User: The target is D,D-heptose 1,7-bisphosphate phosphatase from Boudabousia, possibly just one domain: MTTSEPAQGAKPILFVDRDGTLITEPADYVVDSFEKLHFLPHVITSLWQLQNAGWELIIVTNQDGLGDRYSWENFNGPHELMLDIFASQGVTFREVLIDTTYAREGKATRKPGTALVDHLRRDPNIDWNRSAMVGDRMSDAEFGHNLGIGAFVLSSPDPQLNCGTWTWPAITQHLLAGNPIPQQ

The starting design is a 90-residue minibinder: MSEELKELFRELLELANEGDIDNILRRIQYFIYRAEKEGKLTEELFQAVKKIVVYIIEKSEDKEYPEQLYNFFKFAGEKYKLEFEDFFKE

Predicted structure:
Amino acid sequence: MTTSEPAQGAKPILFVDRDGTLITEPADYVVDSFEKLHFLPHVITSLWQLQNAGWELIIVTNQDGLGDRYSWENFNGPHELMLDIFASQGVTFREVLIDTTYAREGKATRKPGTALVDHLRRDPNIDWNRSAMVGDRMSDAEFGHNLGIGAFVLSSPDPQLNCGTWTWPAITQHLLAGNPIPQQ
Amino acid sequence: MSEELKELFRELLELANEGDIDNILRRIQYFIYRAEKEGKLTEELFQAVKKIVVYIIEKSEDKEYPEQLYNFFKFAGEKYKLEFEDFFKE
């Protein structure tokens, strides 16, 4: 097995899902109004701590049918407000990567496919060994596996979707302590 | 205080009692965003929102609330070109 060493000063990436991970997922699965926008507990403080510890943040989100079944205008308002709230606390995302396709289209850009991050795979400035995925679904854990990184799966209040046990404070303390990132 | 400000106050008190700073930030920014979009965001309204928030943190024992809220009002003042400074230091 060949391992590549990261460049001196390379930084880990925390890849994060959006719905069910940064903000709550509404009953109709679409955050297309401001009334649906609510943060998960402690997420802003957690990302601030991780960013200050040297983690770069990238959003990777599946937004089924954006531009078709719901509009970019209705998506962008709440999405930009979410980013502004993070920015007000000094939390910035290096990239926001959005797949808009339906699952039935089978696109490699939709998680657990990793094509949205192909431009990062050979970047020597990324410390892949410390990089991780955080999401709320098994497809997020599979995305991490397919990318060769560990993953944390958050608990969900929906018992049919609940496949993880992590919370943002627990993930943060785990990573700050330098503990091994969970693998499939 | 307007009915909109009274409702904001009630909602922020509930969020503060729950210890939900992240959604306090969301609710305040949504209120300000909506006021700006409707052409109602004035210095007086911005300061009124600040006064509500200051009152709420004076009832809180969480010292991190003041810093996070200070960061927000600084950010919002710059974004909307409103006077922010001073009250959290006094």

Where do they meet?

Advisor: The structures and outcomes here are all computed, with no experiment behind them. The site includes target F34, the L37 to H42 loop, I44 and T45, and a helix carrying L81, D84, I85, A87, S88 and Q89.

On binder helix 2, D22, N23 and R26 hydrogen-bond to the target backbone in and beside that loop. Binder L25 and Q29 lie against the target helix, and Y30 and Y33 against target F34. From binder helix 4, Q68, F75 and K79 also reach the target helix.

User: Does the design with R26L and F75L gain or lose affinity?

Advisor: It is predicted to lose affinity. Arginine 26 hydrogen-bonds to the backbone of target L37; leucine cannot, and it trades target H38 for L81. At 75, phenylalanine covers target D84, A87 and S88, while the smaller leucine reaches only S88. Either substitution could be responsible.

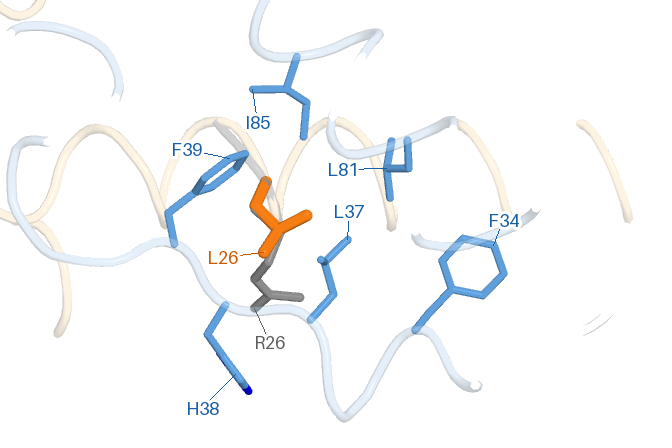
R26L near target L37, H38 and F39, with the old side chain gray, the new one orange and target residues blue. Only one of the repeated predictions is pictured each time, with dashes for its possible hydrogen bonds; the text follows the consensus of the predictions, so the two can differ.

User: Describe how L25V, R26L and Y33N together bind, compared with the start.

Advisor: More weakly, in the model. Position 26 again loses its hydrogen bond, V25 shifts from target Q89 to I85, and N33 gives up tyrosine's contact with target F34, only grazing L81. Binder D22 also loses its bond to target H42, and F75 its contact with target D84.

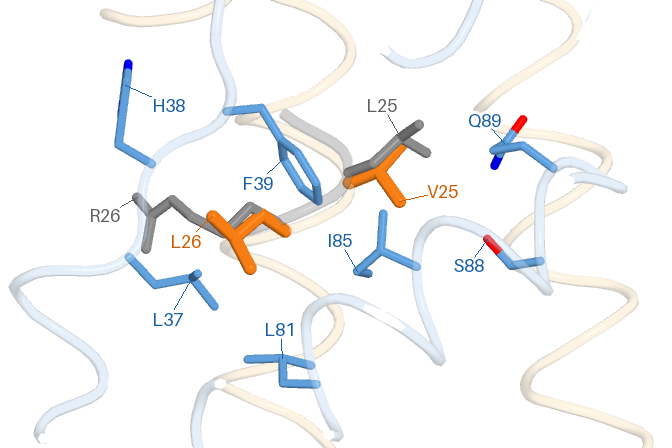
R26L and L25V near target L37, F39, I85 and Q89.

User: Is binding better after R26H alone?

Advisor: No, it is predicted to be worse. Histidine keeps the bond to target L37 but loses contact with H38. That bond alone seems insufficient, and arginine's reach or charge may matter too.

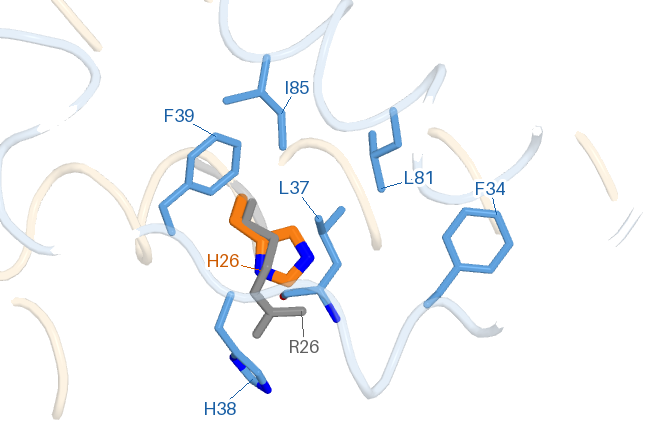
R26H near target L37, H38 and F39.

User: How does pairing L25F with R26H change affinity?

Advisor: It probably lowers it sharply. The predictions give no reliable bound arrangement, so contacts cannot be compared. The drop exceeds that of R26H alone, suggesting that a bulky ring fits poorly where leucine meets target Q89, at least alongside H26.

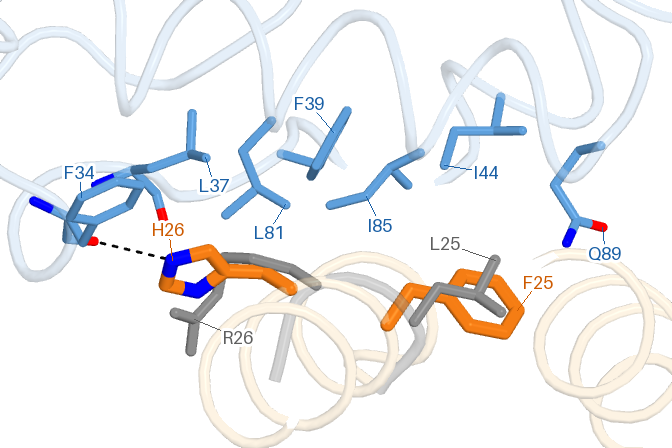
R26H and L25F near target L37, F39, I85 and Q89.

User: What do Q29N and I52V do to the bound state?

Advisor: Its predicted stability is about the same. Glutamine 29 touches target L81, D84 and I85, whereas the shorter asparagine keeps only I85, apparently at little cost. Position 52, in binder helix 3, has no lasting target contact either way. The start remains the working design.

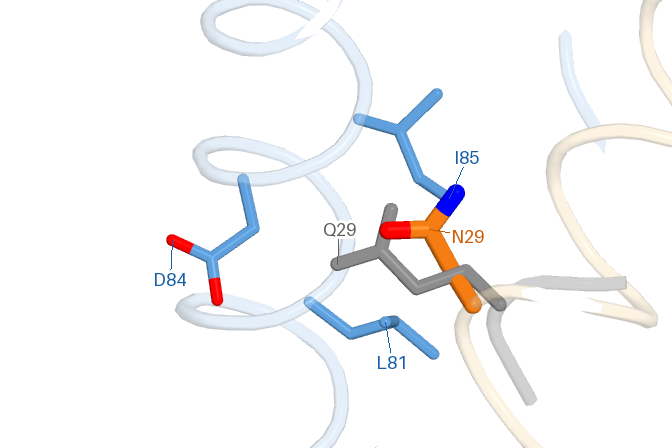
Q29N near target L81, D84 and I85.

User: Is the design with Q29L, F75Y and K79G better, worse or a tie?

Advisor: Far worse, by prediction, with no dependable placement on the target. It replaces a polar side chain near target D84, adds a hydroxyl to the ring at 75, and removes the lysine that forms a salt bridge with D84. Their separate effects are unknown.

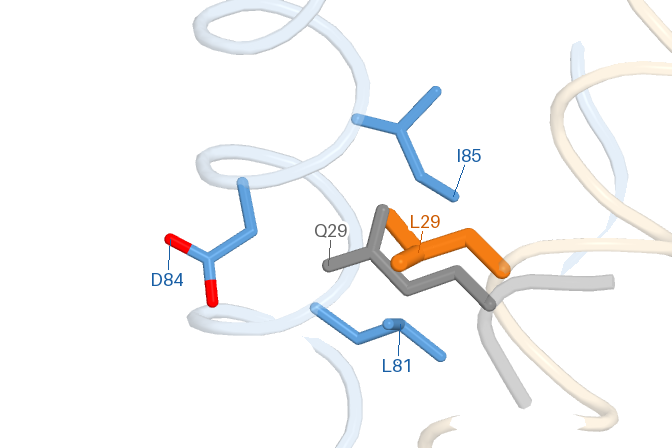
Q29L near target L81, D84 and I85.

User: Does Q29I gain or lose affinity?

Advisor: It loses predicted affinity. Isoleucine keeps target L81 and I85 but drops D84. Binder Y33 picks up target L81, while L25 loses target Q89. Asparagine also drops D84 without evident harm, so isoleucine's branched, nonpolar shape is the likelier problem.

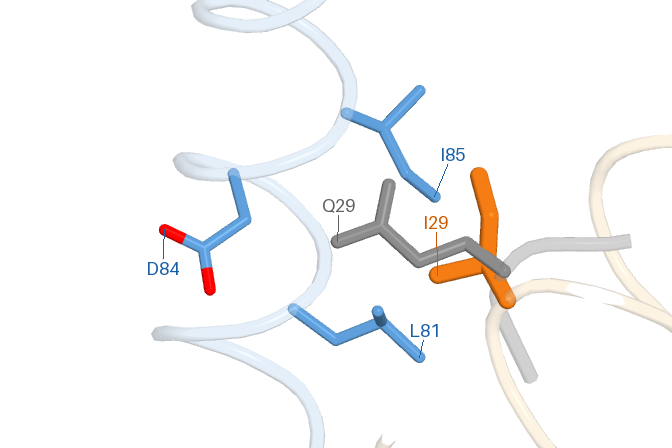
Q29I near target L81, D84 and I85.

User: How does Q29N with Q68M bind, compared with the working design?

Advisor: More tightly, in the model, so this becomes the working design. Methionine retains glutamine's contact and backbone hydrogen bond with target Q89, and also reaches I44 and T45, which plausibly suit its flexible, nonpolar chain. Binder N71 gains a hydrogen bond to target Q89, while N29 again touches just I85. The earlier tie involving Q29N points toward M68, but Q68M is not tested alone.

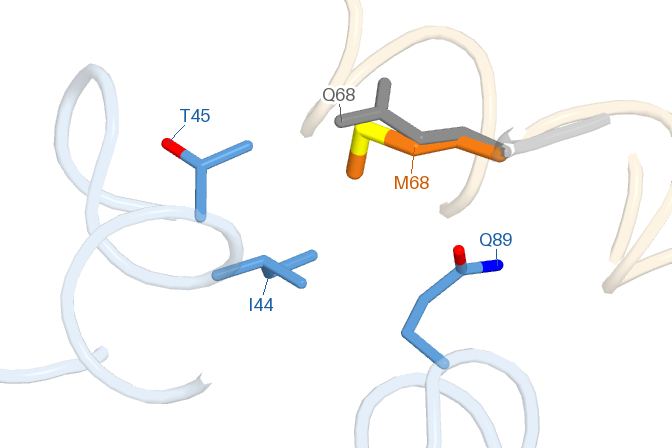
Q68M near target I44, T45 and Q89.

User: Is binding better after adding R27G, F72L and K81G?

Advisor: Yes, it is predicted to be better, and all three carry forward. Binder positions 27 and 81 make no lasting target contact, and 72 only brushes target S88 and Q89 with either side chain.

The differences lie elsewhere. Binder N23 gains packing against target H38 and F39, R26 exchanges its H38 contact for a bond to the target F34 backbone, and M68 loses target I44. The binder may settle differently, but no single substitution can be credited.

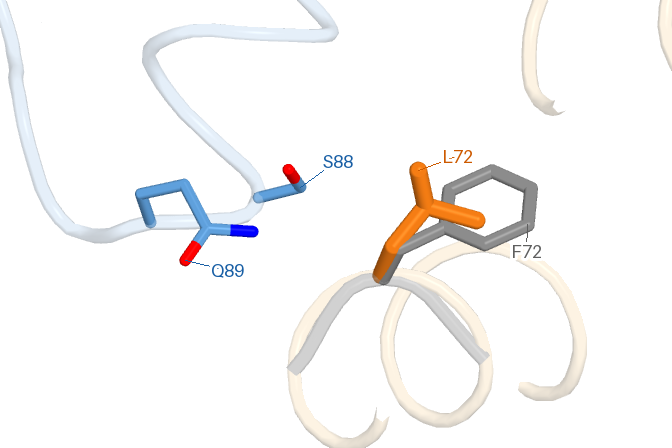
F72L near target S88 and Q89.

User: How does P66Y change affinity?

Advisor: It probably raises it, and Y66 joins the working design. Neither residue has a steady target contact, but binder L25 gains target I85 and M68 regains target I44. Proline lacks a backbone NH and constrains helix geometry, so replacing it may help binder helix 4 sit better.

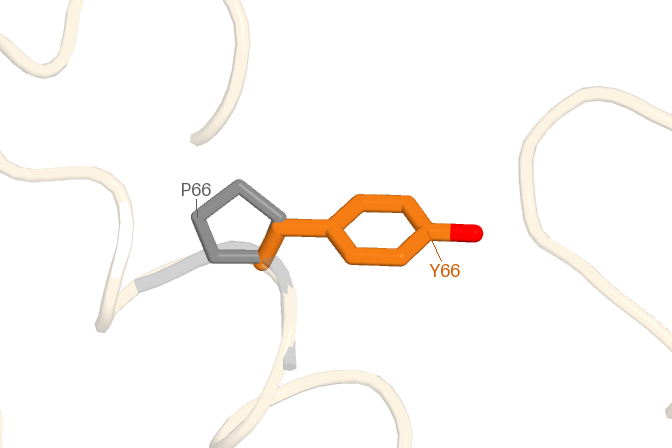
P66Y, with no target residue close enough to draw.

User: What do R26L, A35L and I52V do to the bound state?

Advisor: They are predicted to destabilise it. Leucine 26 adds packing against target L37 and L81 but forfeits arginine's bonds to the F34 and L37 backbone. Binder positions 35 and 52 stay off the interface. The lost bonds are a plausible cause, though not an isolated one.

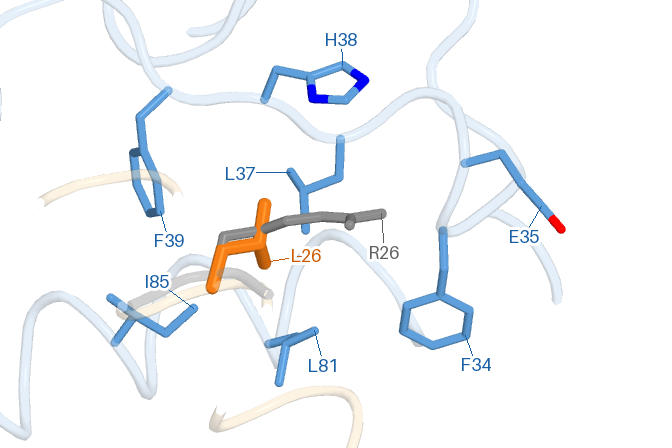
R26L near target F34, L37, F39 and L81.

User: Is R26L with E58K better, worse or a tie?

Advisor: Worse, by prediction. Position 26 loses the same backbone bonds, plus its contact with target F39. Binder N23 stops packing against target H38 and F39, and N71 loses its bond to target Q89. Position 58, in binder helix 3, has no steady target contact with either charge.

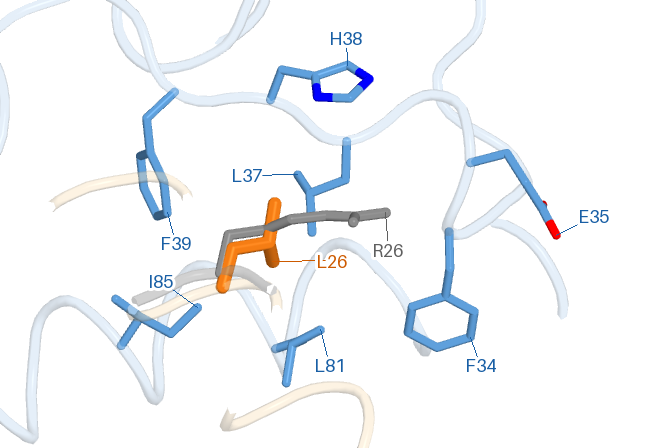
R26L near target F34, L37, H38 and F39.

User: Does F75S with K79Y gain or lose affinity?

Advisor: It loses a great deal of predicted affinity, and no reliable complex emerges. Serine is too small to replace the ring lying over target D84, A87 and S88, and tyrosine cannot form a salt bridge with D84. Either loss, or both, could explain it.

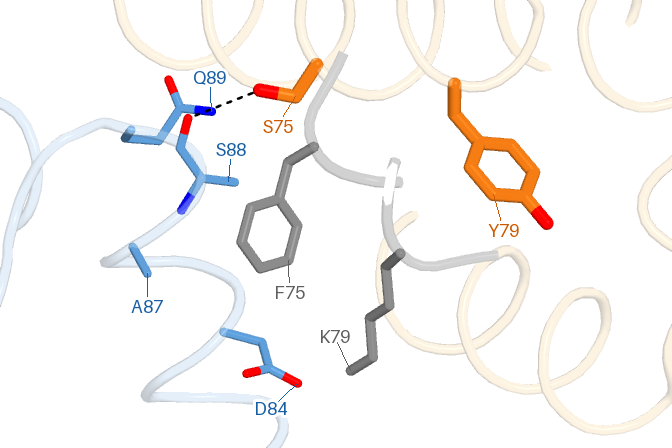
F75S and K79Y near target D84, A87 and S88.

User: Describe how R26L with N29K binds, compared with the working design.

Advisor: Much more weakly, in the model. Leucine again lacks the backbone bonds. Lysine touches target L81 and I85, as N29 now does, but brings a charge to those nonpolar residues, which may be costly. Binder L25, M68 and N71 also lose their links to target I85, I44 and Q89, respectively.

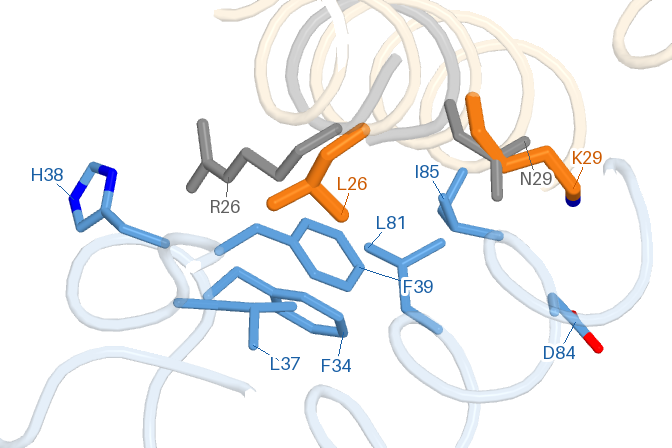
R26L and N29K near target L37, F39, L81 and I85.

User: Is binding better after I21T?

Advisor: No, it is predicted to be far worse. Neither side chain steadily touches the target, yet binder L25 loses target I85, M68 loses target I44, and N71 loses its bond to target Q89. Isoleucine may support the packing of the binder's helices in a way the smaller, polar threonine cannot.

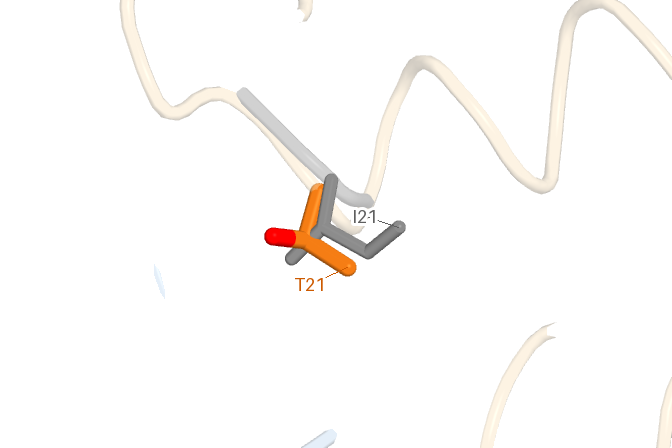
I21T, with no target residue close enough to draw.

User: Which design is best overall?

Advisor: The one carrying R27G, Q29N, P66Y, Q68M, F72L and K81G, which has a confidently modelled interface and far better predicted binding than the start: MSEELKELFRELLELANEGDIDNILRGINYFIYRAEKEGKLTEELFQAVKKIVVYIIEKSEDKEYYEMLYNLFKFAGEKYGLEFEDFFKE

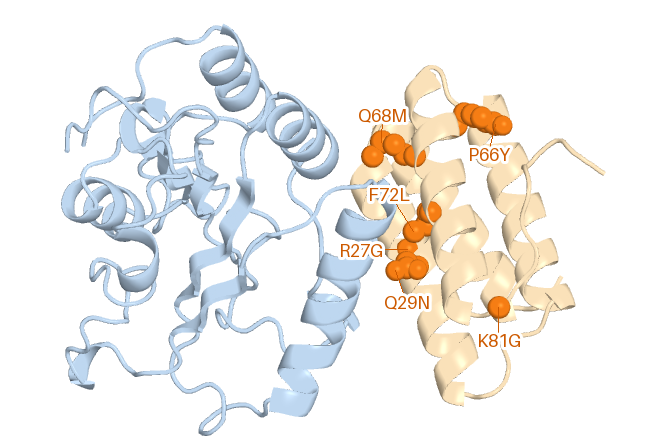
The final complex, with the target pale blue, the binder pale orange and side chains differing from the start as orange spheres.

User: What does this target want from a binder?

Advisor: The predictions favor polar side chains that bond to its backbone: binder D22 to target H42, N23 to F39, and R26 to F34 and L37. Histidine at 26 fares worse, as does every design with leucine there, though leucine is never tested alone.

Against the target helix, they favor leucine at binder position 25, a neutral amide at 29, phenylalanine at 75 and lysine at 79 to pair with target D84. The best design also has methionine at 68 reaching target I44 and T45, N71 bonding to target Q89, and Y30 and Y33 covering target F34.

Away from the interface, they favor isoleucine over threonine at 21 and tyrosine over proline at 66. They argue against isoleucine at 29 and, less certainly, against lysine there, a bulky ring at 25, or replacing F75 and K79 together.